User: The target is a nucleotidyltransferase domain protein from Carboxydothermus.

Target sequence: MVPYSEKDIIEQREWLKKRQKRQEEEQKILREEALSKAQEIAEFIREKYGVKDVYLFGSLADENAFFTPISDIDIFIAGKIEGSFFKLVAECVDLAVPFQVHIVLEEDAPASLVEKVYREGKKL

Starting binder: SRSELYWIFARAVQFVVRRSPRFRAYLVENAEELFRRVEERGLSDEEDIRRFMREAAREALRRAQ

Advisor: All structures and binding effects here are computed predictions, not laboratory measurements.

User: With the starting binder as the reference, what do Y6V, R24N and A31W do?

Advisor: They are predicted to impair binding severely. In the reference, binder Tyr6 and Ala31 lie against target Phe86, and binder Arg24 forms a salt bridge with target Asp94. The mutant has no reliable placement, and no single change can be blamed.

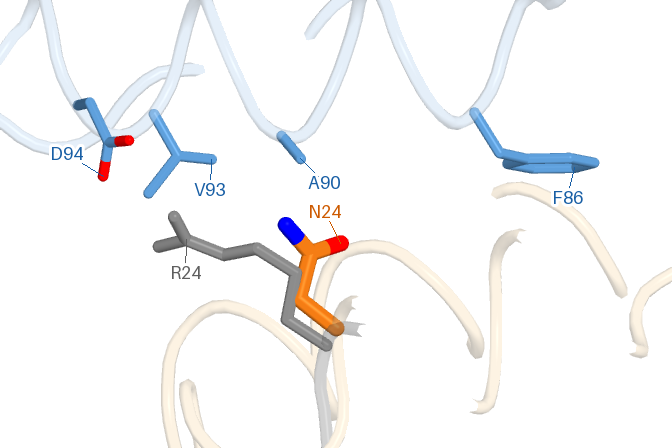
R24N is overlaid on the reference pose, with the old side chain gray, the new one orange, and target Phe86, Ala90 and Asp94 blue. Dashes in these pictures mark polar contacts in a single prediction; some don't hold up in repeat predictions, and the text doesn't count them.

User: What about Y6M, Q14K and R18I?

Advisor: These are also predicted to impair binding greatly. They replace the binder's Tyr6 ring along with Gln14 and Arg18, which hydrogen-bond to the target backbone at Ile103 and Val101, respectively. The mutant's pose is too uncertain to interpret.

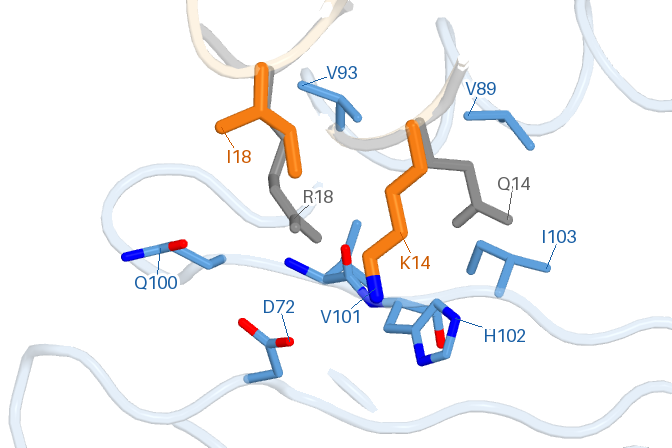
Q14K and R18I are overlaid on the reference pose near target Asp72, Val101 and Ile103.

User: And V28A alone?

Advisor: It is predicted to impair binding. Binder Val28 touches target Phe86 and Lys87, whereas alanine reaches only Lys87. Neighboring contacts also rearrange, so the cause is uncertain.

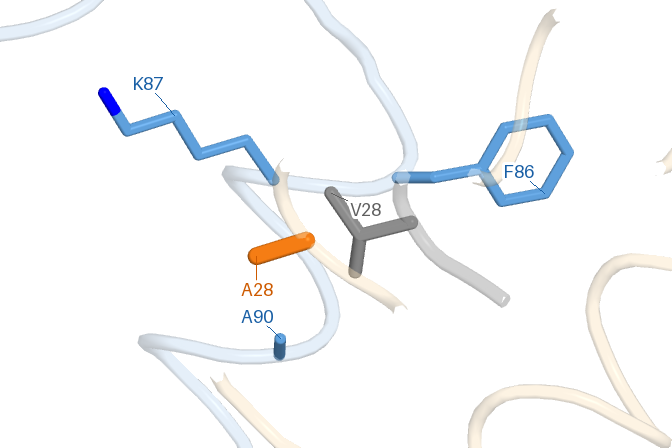
V28A is shown beside target Phe86, Lys87 and Ala90.

User: How do L5A and A10S fare?

Advisor: The pair is predicted to improve binding, and this mutant becomes the reference. Binder position 5 makes no steady contact either way, and Ser10 meets target Phe86 as alanine does. Binder Arg2 gains a salt bridge to target Asp108, but the contacts offer no clear explanation.

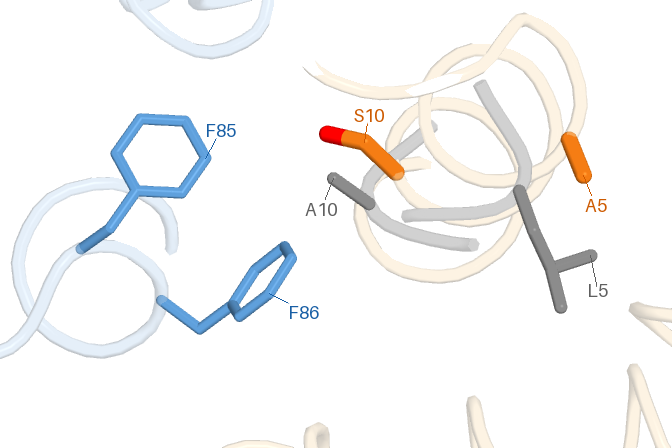
A10S and L5A are shown with target Phe85 and Phe86.

User: What happens with Y6I, R18W and R24W?

Advisor: Predicted binding is badly impaired, and no dependable pose emerges. In the reference, binder Arg18 hydrogen-bonds to target Gln100, and binder Arg24 pairs with target Asp94. Bulky, uncharged tryptophans may suit these partners poorly, though losing binder Tyr6 could matter too.

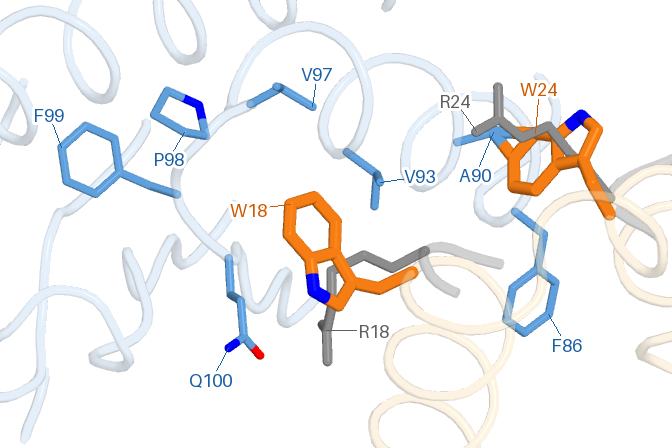
R18W and R24W are overlaid on the reference pose near target Ala90, Val93 and Gln100.

User: And R2Y, Q14H and R18E?

Advisor: Together they are predicted to impair binding. Binder His14 preserves the hydrogen bond to the backbone of target Ile103, but Tyr2 loses the salt bridge to target Asp108, and Glu18 loses the hydrogen bond to target Gln100.

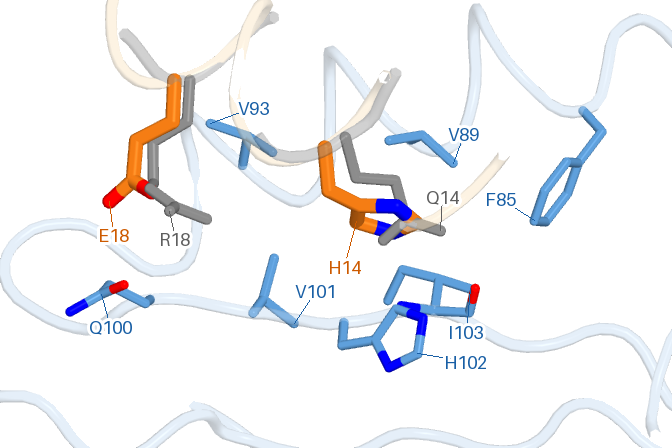
Q14H and R18E are shown near target Val93, Gln100 and Ile103.

User: What does R2K do?

Advisor: Predicted binding is essentially unchanged, so the reference keeps Arg2. Lysine makes no steady contact, which suggests that the salt bridge from this binder loop to target Asp108 contributes little.

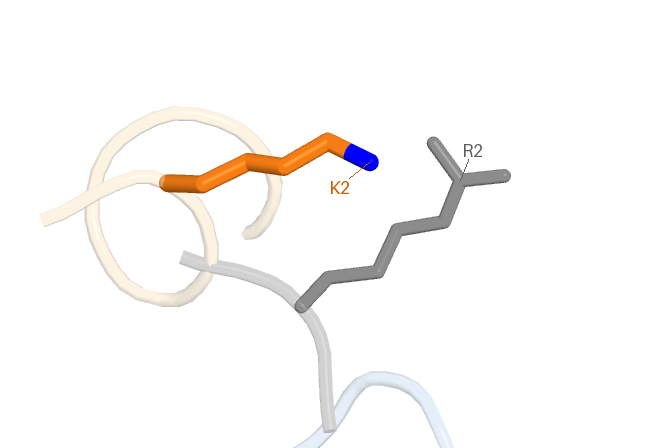
R2K is shown with the old binder overlaid on the new pose and no target residue close enough to draw.

User: How about V17M?

Advisor: It is predicted to improve binding and is carried into the reference. Binder Val17 touches only target Ala90, while methionine reaches Phe86 and Val89 as well. Its longer, flexible side chain probably fits this nonpolar helix face better. The gain comes despite binder Arg2 losing its salt bridge.

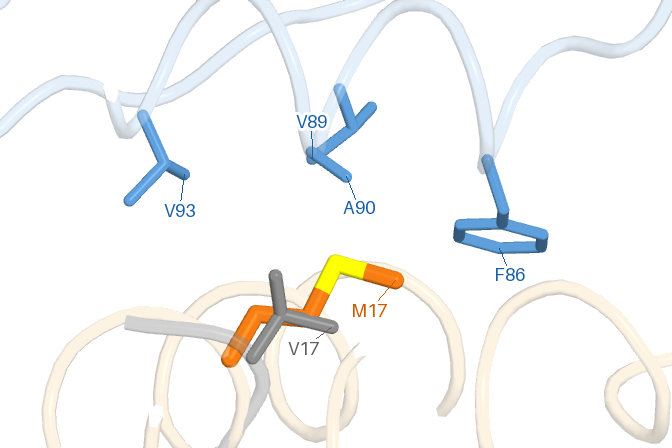
V17M is shown against target Phe86, Val89, Ala90 and Val93.

User: What about Y6N, R11S and Q14F?

Advisor: They are predicted to impair binding sharply. Unlike glutamine, binder Phe14 has no side-chain group to hydrogen-bond with the backbone of target Ile103, and binder Ser11 loses arginine's contact with target His102. The pose shifts, taking binder Ser10, Val13 and Met17 off target Phe86. New contacts, including a hydrogen bond from binder Asn6 to target Asp108, apparently cannot compensate.

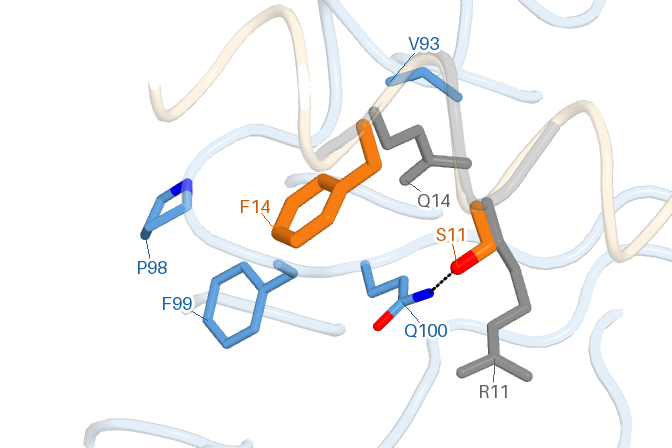
Q14F and R11S are shown near target Val93 and Gln100, with the old binder overlaid on the new pose.

User: And R22D?

Advisor: It is predicted to leave binding about the same, and the reference stands. Neither side chain at this site in the binder's second helix steadily touches the target, which may be why reversing the charge is tolerated.

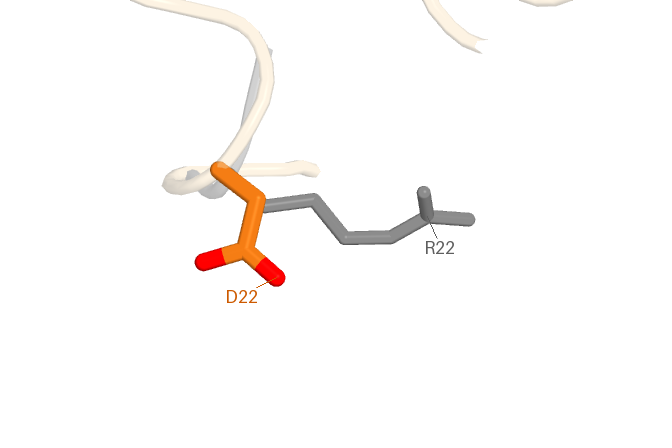
R22D is shown with no target residue close enough to draw.

User: What comes of M17Y and R18Q?

Advisor: A large impairment of binding is predicted. Binder Tyr17 keeps methionine's partners and adds a hydrogen bond to the backbone of target Phe86. Binder Gln18 trades a hydrogen bond with target Gln100 for one with the Val101 backbone. These contacts do not explain the drop, though ring bulk or lost charge might.

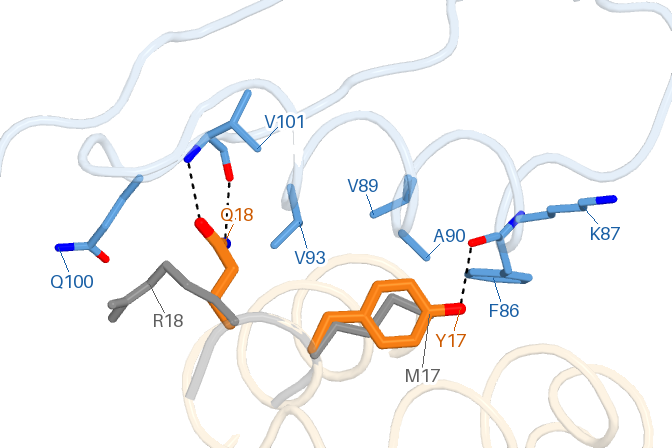
M17Y and R18Q are shown with target Phe86, Val89, Gln100 and Val101.

User: How does F9L fare?

Advisor: This single change is predicted to impair binding severely. Binder Phe9 rests against target Phe86, while leucine finds no steady partner, and binder Tyr6 and Ser10 lose that ring too. Phe9 therefore seems to hold together a cluster around it.

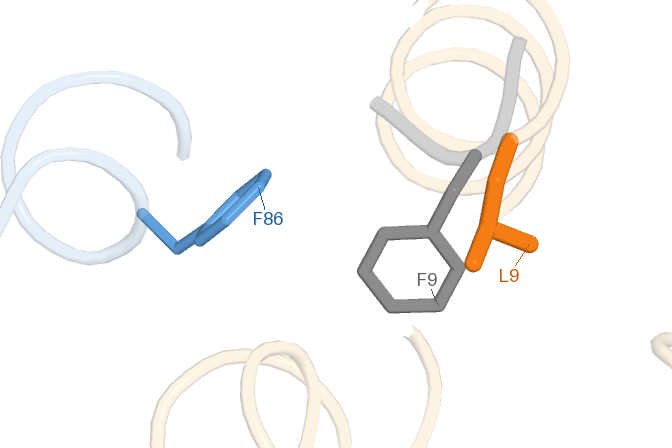
F9L is shown beside target Phe86.

User: And Y6H with A31R?

Advisor: Predicted binding is heavily impaired, with no trustworthy pose. Both original binder residues touch target Phe86. A more polar ring and a long, charged side chain may fit poorly there, but their effects cannot be separated.

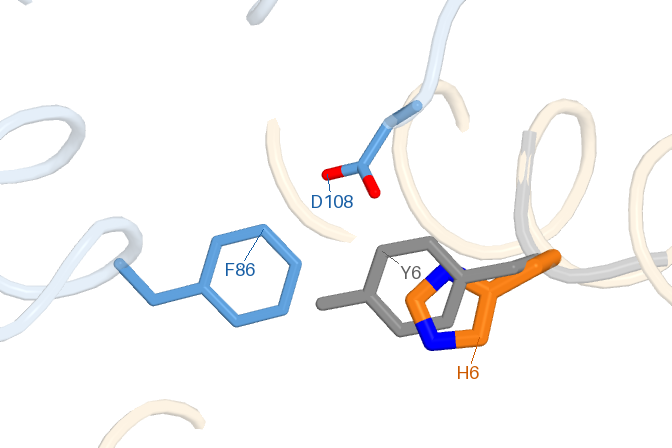
Y6H is shown near target Phe86 and Asp108.

User: What does V28Q do?

Advisor: It is predicted to impair binding. Binder Val28 now touches only target Lys87, and glutamine adds Phe86. However, binder Ser10 loses target Phe86 and binder Trp7 loses target Ala109, so the longer side chain may disturb how the first helix sits.

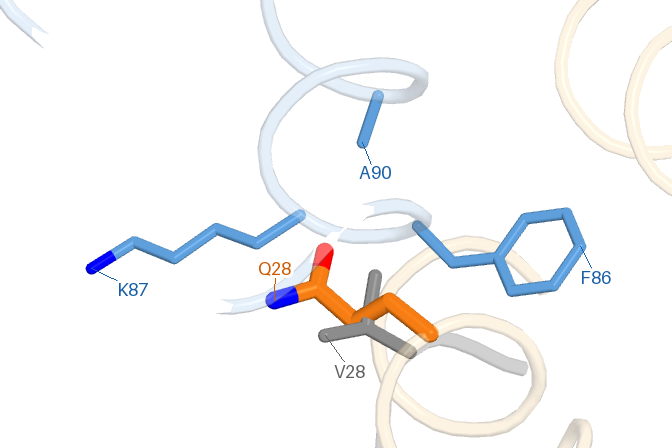
V28Q is shown with target Phe86, Lys87 and Ala90.

User: What about R11L, V28A and E29D?

Advisor: They are predicted to improve binding, making this mutant the reference. Binder Leu11 and Ala28 retain the contacts with target His102 and Lys87, respectively. Binder Asp29 forms a salt bridge to that lysine, where glutamate has no steady contact, and binder Arg18 regains its hydrogen bond to the backbone of target Val101. Since V28A alone is unfavorable in the starting binder, its effect may be outweighed here or depend on context.

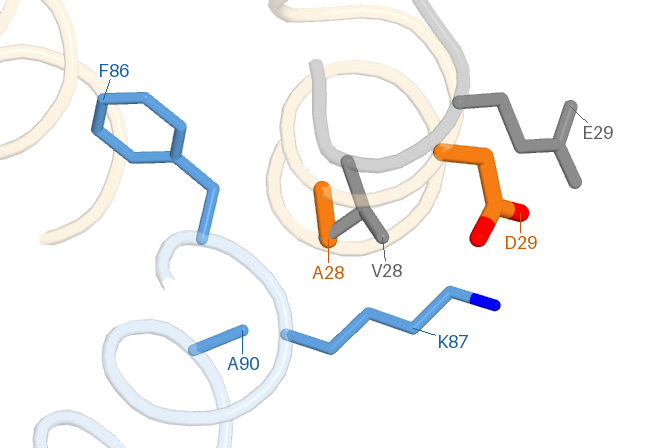
V28A and E29D are shown near target Phe86, Lys87 and Ala90.

User: And W7N with R24N?

Advisor: The pair is predicted to impair binding greatly. Binder Trp7 covers target Val104, Ala109, Pro110 and Leu113, whereas asparagine only grazes Pro110. Binder Asn24 still meets target Ala90 but loses Val93 and the Asp94 salt bridge. Either the uncovered nonpolar patch or the missing charge could be responsible.

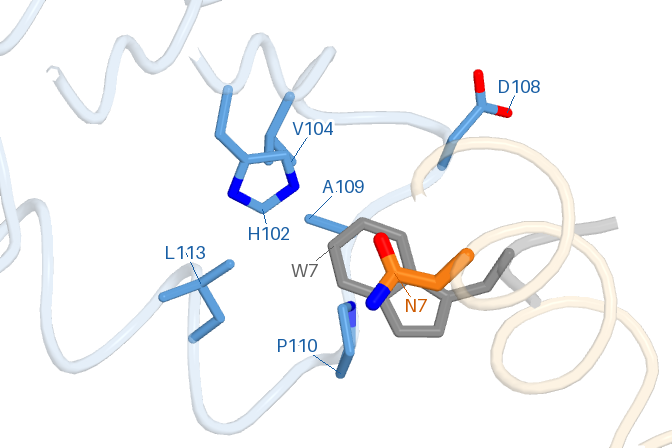
W7N is shown against target Val104, Ala109, Pro110 and Leu113.

User: How do S10A and L11N fare?

Advisor: Binding is predicted to stay about level, so the reference is kept. Binder Ala10 touches target Phe86 as serine does, and binder Asn11 replaces leucine's packing against target His102 with a hydrogen bond. Both sites appear to accept polar or nonpolar residues.

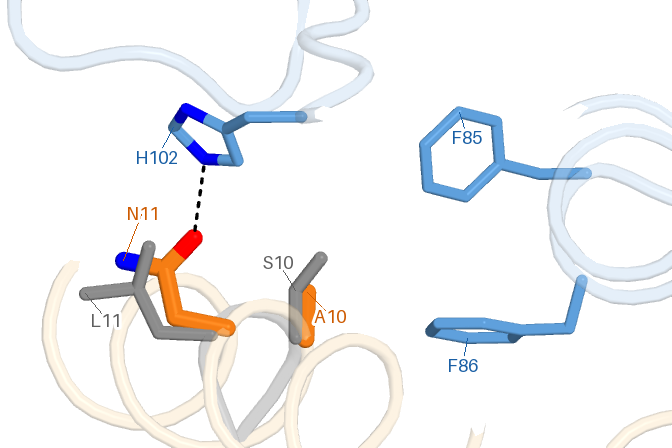
S10A and L11N are shown with target Phe85, Phe86 and His102.

User: Which design is best overall?

Advisor: It is the reference carrying L5A, A10S, R11L, V17M, V28A and E29D, which together are predicted to improve binding greatly over the start, with a confidently modelled interface.

Final binder: SRSEAYWIFSLAVQFVMRRSPRFRAYLADNAEELFRRVEERGLSDEEDIRRFMREAAREALRRAQ

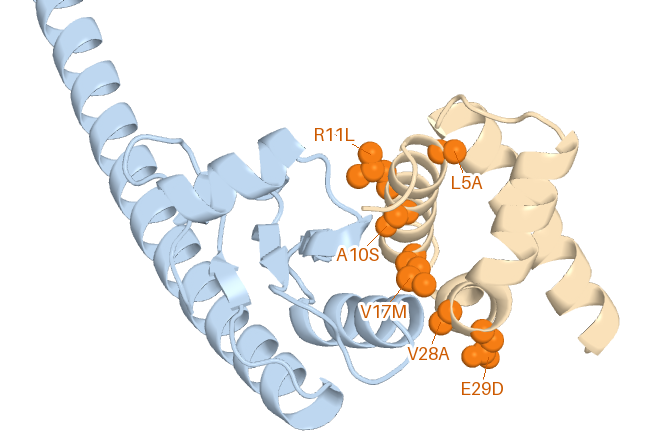
The final complex is shown with the target pale blue, the binder pale orange and side chains that differ from the start as orange spheres.

User: What does this target want from a binder?

Advisor: The predictions favor surrounding target Phe86 with aromatic binder residues at 6 and 9, small ones at 10 and 31, and Val13. The evidence is clearest for Phe9, where a lone swap to leucine is costly. They also favor flexible, nonpolar Met17 against target Val89 and Ala90, and Trp7's broad ring on the patch around target Pro110.

Among polar contacts, the favored binder uses Gln14 and Arg18 to hydrogen-bond with the target backbone at Ile103 and Val101, while its Arg24 and Asp29 complement target Asp94 and Lys87. Support for these, and for binder Tyr6, Trp7 and Ala31, comes only from combined changes. Binder positions 2, 11 and 22 look more tolerant.

The predictions argue against replacing the binder's interface aromatics, putting glutamine at 28, or using combinations that enlarge Ala31 or remove Gln14, Arg18 or Arg24. An added contact is not enough to justify a change, since several mutants gain one while their predicted binding falls.